A phenylalanine in a surface loop was the most distinctive residue of the site on this target, a universal stress protein from Halorubrum sp. JWXQ-INN 858. Nearby lay a helix bearing hydrophobic side chains and a valine-rich strand near the end of the chain.

Target sequence: MPIVAAIGLDDQTASIVAEGLSLAAAYDEPLHVVHAVPAVKLAELRRDHEDAGGDTLSGGDTLSVDDVARTRLAEADVAALEDPDTTVEVVGLGGDPATTVIDYAAAVDARYVVIGGRGRSPAGKALFGSIGQSVILDADAPVVVTGQ

Starting 83-residue minibinder: MEIEYIIVEKENGKKIINVVLPADATDEDIEEAKKVAIEFVKALGFPPSTPIEIRIVKAKGSAELYKITIDKDGNASVEPLPR

Here is the predicted structure of the unmutated complex.
């Protein structure tokens, strides 16, 4: 039963992955780092990749959604991933982020889904975005919201 | 105050919100955790007057149980629950 860490484009990736690694180690289970990329964004990234021309001829010619996820994770520069004690899989998925994360977690029978917590905004809505709200309410697995 | 994380799980068809505090959490930290729980429940957007069970969990395995209700005006009611 893997731990699913759902990452996005905000600055919470390091804390999400760190908590996911801690849970995965505690249960001696793999970590799946999941990045759900909206279809419009994925199409945009693929067009930009083709316009650069470099990969059409070189055998890495289609920008995979997994490559998008790996790039996002690399950009976050998560120190805890440099020597993890557990198996880490990086999974890119296209689609609506909340629905995609919920469905993926159910499909792999996730033990936990980890999402980012946010500091309090003036309206209190920064604890988690609308995507976090949907995951918390609708996921079958328990949901861990990271602190700080 | 530092909250380590919040775990939302389902027990007997009900959502339960666990606020996990460090081992050295004080009584003041517990009172602040209740305020955080109120804001968390508000952000989830339950229908008014929906009772939500909260557990404030300290490292020694003890838990303090509460029922939070948010009315239509946004006023919170916090009621301790028996263990």
């Amino acid at each position: 039963m893997p731990i699913v860490a759902a990452i996005g484009l905000d600055d919470q990736t390091a804390s999400i992955v760190a908590e996911g690694l801690s849970l995965a180690a505690a249960y001696d289970e793999p970590l799946h780092v999941v990045h759900a990329v909206p279809a419009v964004k994925l199409a945009e990234l693929r067009r930009d990749h083709e316009d650069a021309g470099g990969d059409t001829l070189s055998g890495g010619d289609t920008l995979s959604v997994d490559d998008v996820a790996r790039t996002r994770l690399a950009e976050a520069d998560v120190a805890a991933l440099e020597d993890p004690d557990t198996t880490v899989e990086v999974v890119g998925l296209g689609g609506d982020p909340a629905t995609t994360v919920i469905d993926y977690a159910a499909a792999v029978d996730a033990r936990y889904v980890v999402i980012g917590g946010r500091g309090r905004s003036p309206a209190g809505k920064a604890l988690f975005g609308s995507i976090g709200q949907s995951v918390i309410l609708d996921a079958d697995a328990p949901v861990v919201v990271t602190g700080q | 105050m530092e909250i380590e994380y919040i775990i939302v799980e389902k027990e007997n068809g009900k959502k339960i919100i666990n606020v996990v505090l460090p081992a050295d959490a004080t009584d003041e930290d517990i009172e602040e955790a209740k305020k955080v729980a109120i804001e968390f429940v508000k952000a989830l957007g339950f229908p008014p007057s929906t009772p939500i069970e909260i557990r404030i969990v300290k490292a020694k395995g003890s838990a303090e149980l509460y029922k939070i209700t948010i009315d239509k005006d946004g006023n919170a009611s916090v009621e301790p629950l028996p263990r």

All structures and binding effects were computed with a model, and none was measured.

The binder's first strand paired with the target's strand through backbone hydrogen bonds from E4, I6 and V8 to target G147, V145 and V143. Binder helix residues F40, A43 and L44 met the loop phenylalanine, target F128. Each mutant was made from, and compared with, the best design so far, called the working design.

## Mutant 1: E9D and L44F

Binder E9 lay against target P142, while L44 contacted target F128, Q133, I136 and L137. Together, E9D and L44F were predicted to weaken binding greatly and were discarded. Both new residues kept those neighbors, but the backbone hydrogen bond to Q133 disappeared, binder K15 lost L137, and binder A43 lost F128. The larger ring may have pushed the helix away.

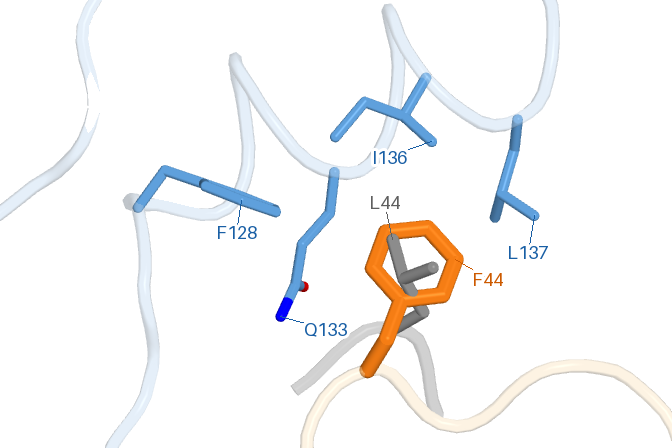
L44F beside target F128, Q133, I136 and L137, with the old side chain gray, the new one orange and target residues blue. Throughout, dashed lines are the polar contacts of just the one model drawn; the text follows the consensus of the predictions, so the two can differ.

## Mutant 2: V8P and K15E

Binder V8 touched target I136 and paired with V143, and K15, on the second strand, hydrogen-bonded to the backbone of target I136 and L137. The mutant carrying V8P and K15E was far inferior by the score and was dropped. The model could not place it reliably. Proline lacks the amide hydrogen used in strand pairing, and glutamate cannot donate hydrogen bonds to backbone carbonyls, so either could have been responsible.

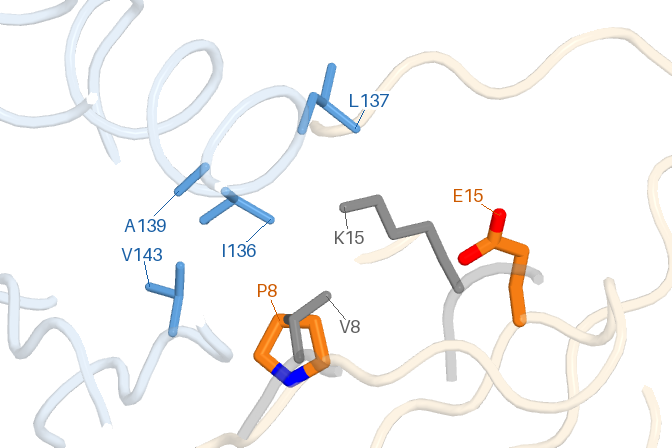
V8P and K15E near target I136, L137 and V143.

## Mutant 3: Y5A and I52L

Binder Y5 rested on target E19 and V144, whereas I52, on the third strand, had no stable target contact. Y5A with I52L left predicted binding essentially unchanged and was not adopted. A5 only grazed the target strand and L52 stayed off the interface, suggesting that the ring at position 5 was dispensable.

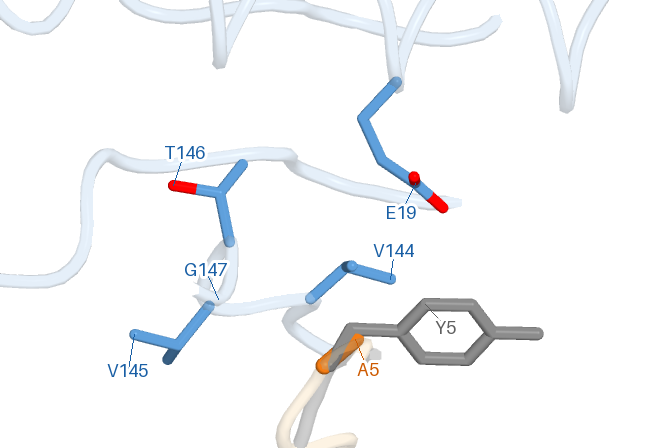
Y5A near target E19 and V144.

## Mutant 4: E4R and I7L

In the binder's first strand, E4 paired with target G147, and I7 only brushed target Y112 and P142 to V144. E4R with I7L was predicted to improve binding and became the working design. R4 kept the backbone bond, and L7 settled against Y112. Leucine branches farther from the backbone, which may have helped it reach the ring, although the charge reversal could also have contributed.

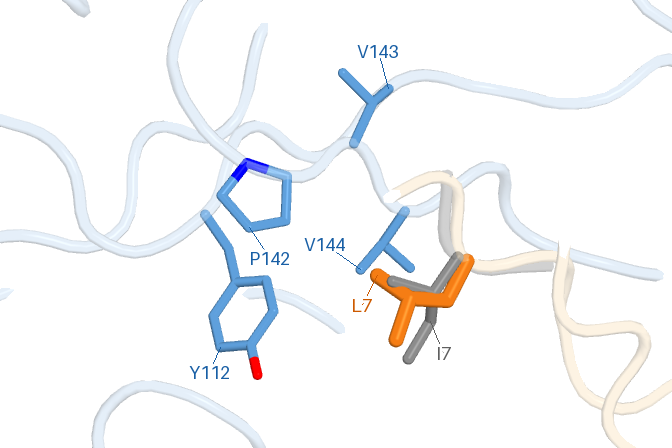
I7L near target Y112, P142 and V144.

## Mutant 5: R4H and V8Q

Binder R4 and V8 paired with target G147 and V143, and V8 also touched I136. Combining R4H and V8Q was computed to be highly unfavorable, so neither was kept. These contacts all persisted and did not explain the loss. Possibly a polar glutamine was poorly suited to lie against the hydrophobic I136.

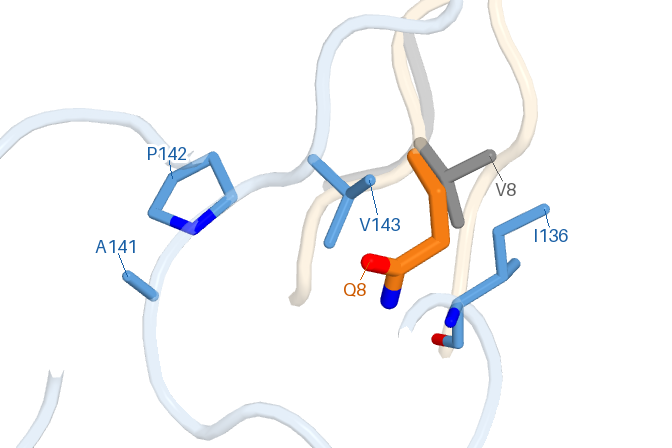
V8Q beside target I136 and V143.

## Mutant 6: M1S, Y5F and A63V

Binder Y5 now touched target V144, while the terminal M1 and fourth-strand A63 had no lasting contacts. With M1S, Y5F and A63V, the mutant was superior by the score, and all three were carried forward. F5 lay against both E19 and V144 of the target, and S1 and V63 remained clear of it. This small change did not reveal which mutation helped.

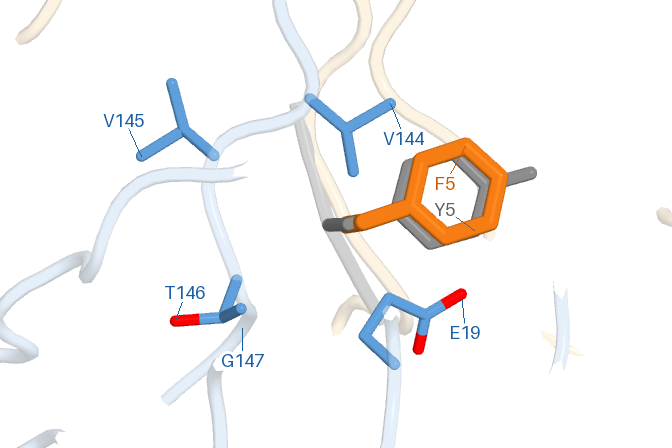
Y5F beside target E19 and V144.

## Mutant 7: L7F and F40I

Binder L7 leaned on target Y112, and helix residue F40 bridged target F128, I136 and V145. L7F with F40I was predicted to impair binding severely and was rejected. F7 added P142 and V144, but I40 reached only L127 and F128. The smaller residue probably could not span the gap between the target's loop, helix and strand, though F7 may have shared the blame.

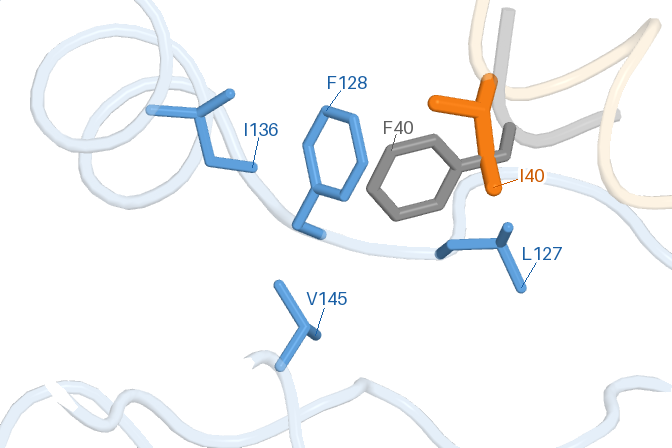
F40I among target L127, F128, I136 and V145.

## Mutant 8: E2D and L7K

Binder E2 grazed target Q148, and L7 contacted target Y112. The E2D and L7K mutant was inferior by the score, leaving the working design in place. D2 lost its faint contact, K7 touched Y112 and V144, and binder R4 gained a salt bridge to target E19. A charge on this largely nonpolar patch may have cost more than the bridge returned.

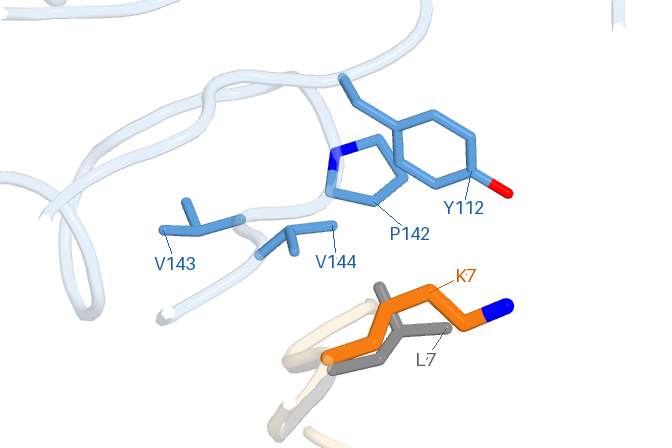
L7K near target Y112 and V144.

## Mutant 9: F5K and L44K

Binder F5 covered target E19 and V144, and L44 sat among target F128, I136 and L137. Introducing F5K and L44K was predicted to weaken binding sharply, and both were abandoned. K5 formed a salt bridge to E19, but K44 no longer reached L137, binder K15 stopped packing there, and binder A43 lost F128. Placing a charge in the hydrophobic cluster was the likelier cause.

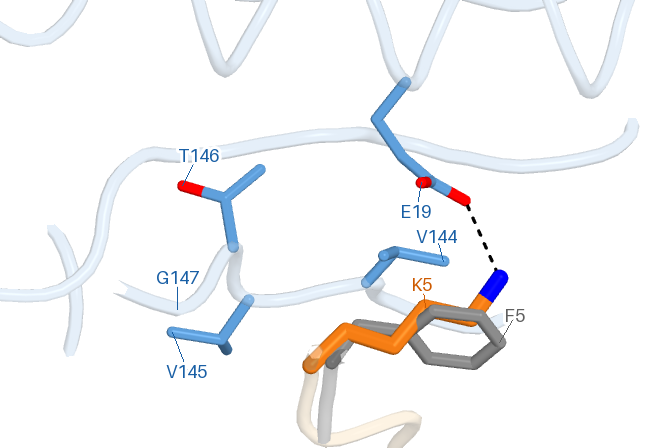
F5K beside target E19 and V144.

## Mutant 10: R4K and F5V

Binder R4 paired with target G147, next to F5 on target E19 and V144. R4K with F5V was computed to be roughly neutral and was not retained. K4 and V5 preserved these contacts, again suggesting that position 5 did not require a ring.

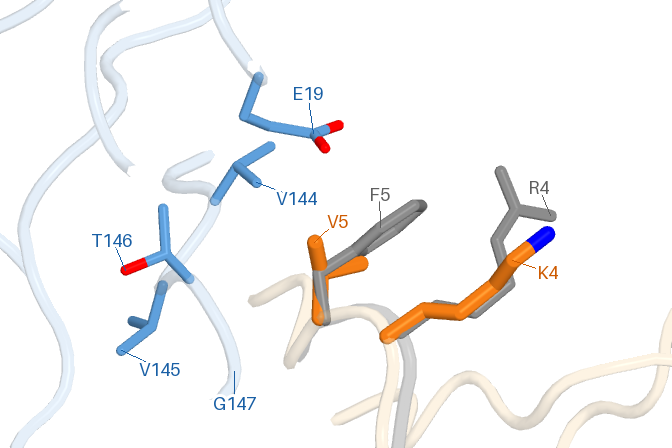
R4K and F5V near target E19, V144 and G147.

## Mutant 11: I3F and A43V

Binder I3 skimmed target G147 and Q148, and A43 touched target F128. I3F with A43V was about level by the score, so the working design stood. F3 reached L127 and G147, V43 stayed on F128, and binder R4 engaged target E19 and S22. However, binder K15 lost its hold on L137, so gains and losses may have canceled.

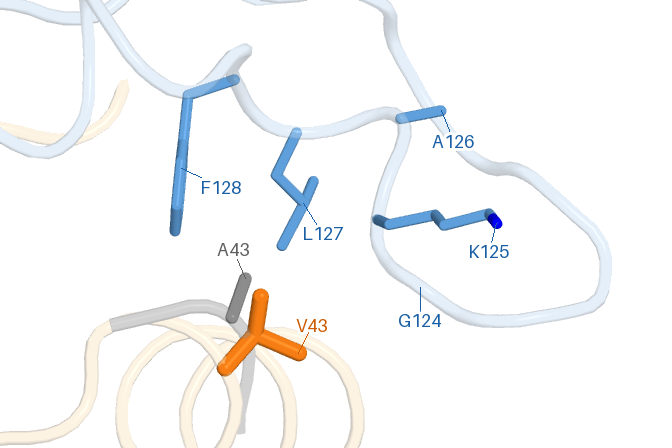
A43V near target A126, L127 and F128.

## Mutant 12: I3M and I6A

Binder I3 lay loosely by the target's terminus, and I6 paired with target V145. I3M with I6A was predicted to impair binding and was set aside. M3 made only glancing contacts and A6 kept the backbone bond, leaving no clear explanation. Alanine favors strands less than isoleucine does and may have destabilized the paired segment.

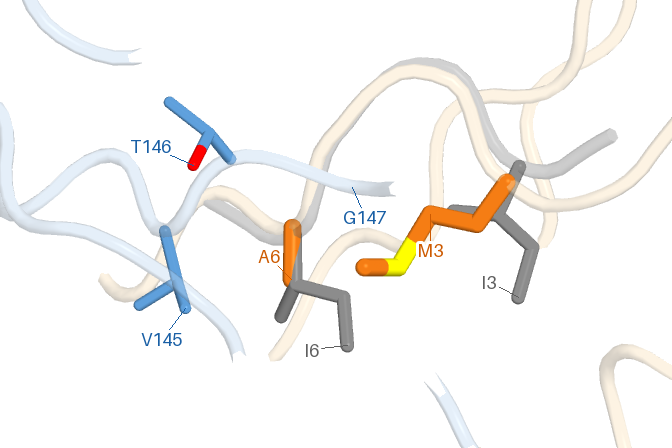
I3M and I6A along target V145, T146 and G147.

## Mutant 13: A43Q and K67E

Binder A43 touched only target F128, and fourth-strand K67 had no steady partner on the target. A43Q with K67E was predicted to strengthen binding and became the working design. Q43 lay along A126, L127 and F128, hydrogen-bonded to the backbone of the last two, and bonded to Q133 through its own backbone. Binder R4 also bridged to target E19, and L7 gained P142. The amide probably suited the loop's exposed backbone, although an effect of E67 was not excluded.

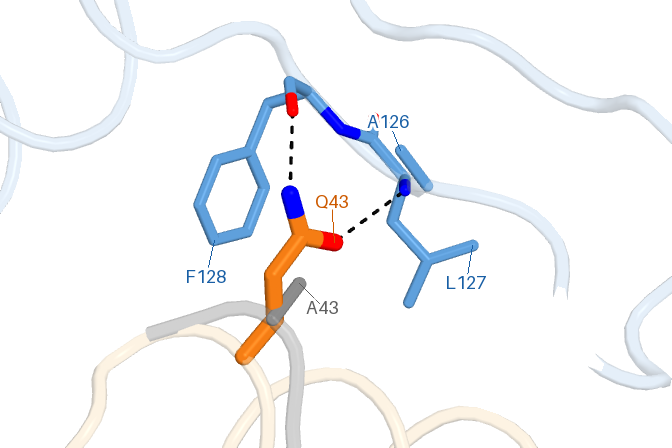
A43Q beside target A126, L127 and F128.

## Mutant 14: F5Y and L44Y

Binder F5 contacted target E19 and V144, and L44 contacted target F128, I136 and L137. F5Y with L44Y was computed to be unfavorable and was discarded. Y5 kept its contacts, but Y44 lost F128, binder K15 no longer packed against L137, and binder R4 unpaired from G147. As with the earlier replacements of L44, a larger residue appeared to disturb the cluster.

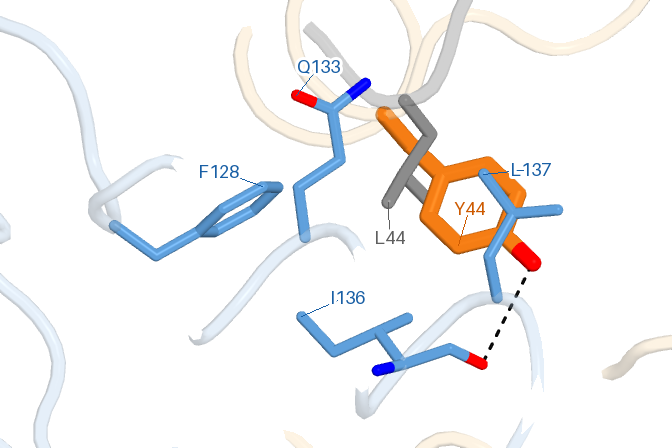
L44Y among target F128, Q133, I136 and L137.

## Mutant 15: E2D and L7F

Binder E2 brushed target Q148, while L7 lay on target Y112 and P142. Weaker binding was predicted for E2D with L7F, and neither was kept. D2 lost contact, F7 traded both partners for V144, and binder R4 unpaired from G147, although binder F40 regained I136. The rigid ring may have fitted less well than leucine, but E2D could also have contributed.

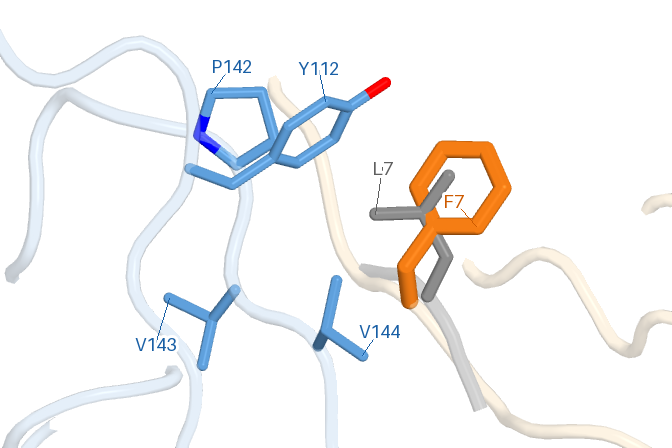
L7F near target Y112, P142 and V144.

## Mutant 16: R4Y and Q43L

Binder R4 formed a salt bridge with target E19, and Q43 hydrogen-bonded to the backbone of target L127 and F128. R4Y with Q43L was inferior by the score and was dropped. Both interactions vanished and binder L7 lost P142, although L43 still lay along the loop. Nonpolar contact apparently could not replace the polar bonds, whose separate contributions remained unresolved.

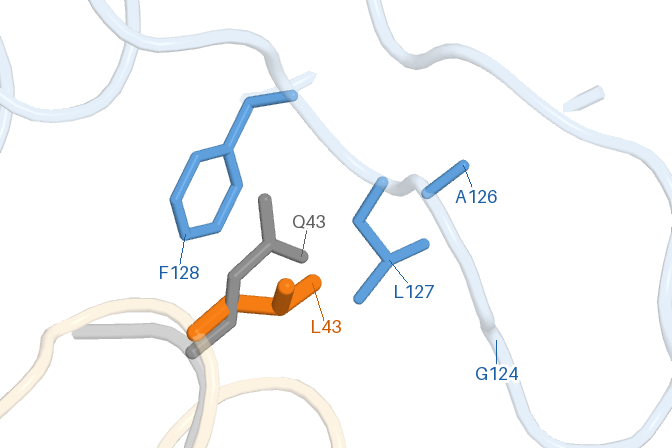
Q43L beside target A126, L127 and F128.

## Mutant 17: P22L and E28K

Neither binder P22, in a loop, nor binder E28, in the helix, made steady target contact. P22L with E28K was computed to be favorable and was adopted. Both positions remained off the interface, but binder S1, I3 and I6 engaged target Q148, while R4 unpaired from G147. Any effect was presumably indirect, and the contacts did not establish its cause.

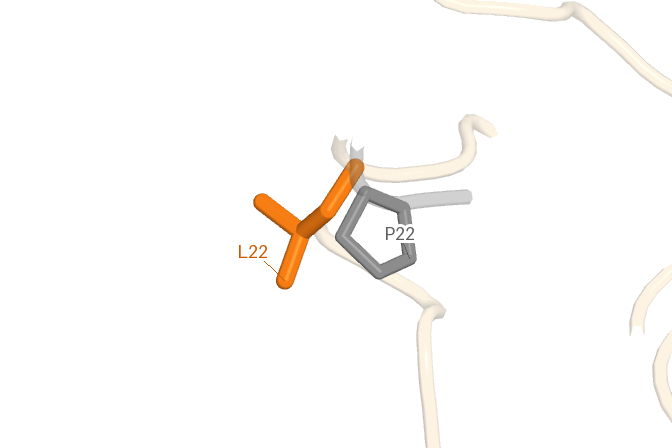
P22L, with no target residue close enough to be drawn.

## The final design and the target's preferences

Mutant 17 was the best overall, carrying M1S, E4R, Y5F, I7L, P22L, E28K, A43Q, A63V and K67E. It was predicted to bind far more strongly than the starting design, with a confidently modelled interface.

Final sequence: SEIRFILVEKENGKKIINVVLLADATDKDIEEAKKVAIEFVKQLGFPPSTPIEIRIVKAKGSVELYEITIDKDGNASVEPLPR

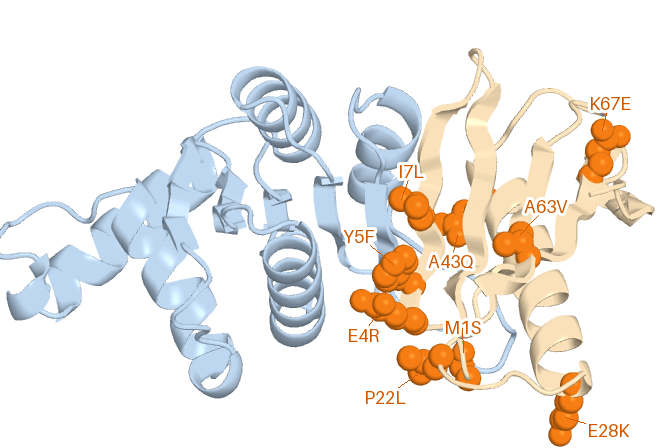
The final complex, with the target pale blue, the binder pale orange and side chains that differ from the start shown as orange spheres.

Because mutations were always combined, preferences at single positions remained inferences. The predictions favored a binder strand paired with target V143 and V145, with β-branched hydrophobic residues at positions 6 and 8 and leucine at 7 against target Y112 and P142. Position 4 suited a basic residue near target E19, while position 5 tolerated smaller nonpolar side chains.

On the binder's helix, they favored phenylalanine at 40 and leucine at 44 around target F128, with glutamine at 43 bonding to the loop backbone. Binder K15 supported this cluster at target L137.

The predictions argued against proline or glutamine at 8, alanine at 6, a smaller residue at 40, glutamate at 15, and aromatic or charged residues at 7 or 44. An added salt bridge did not rescue mutants that placed lysine on the target's hydrophobic patches.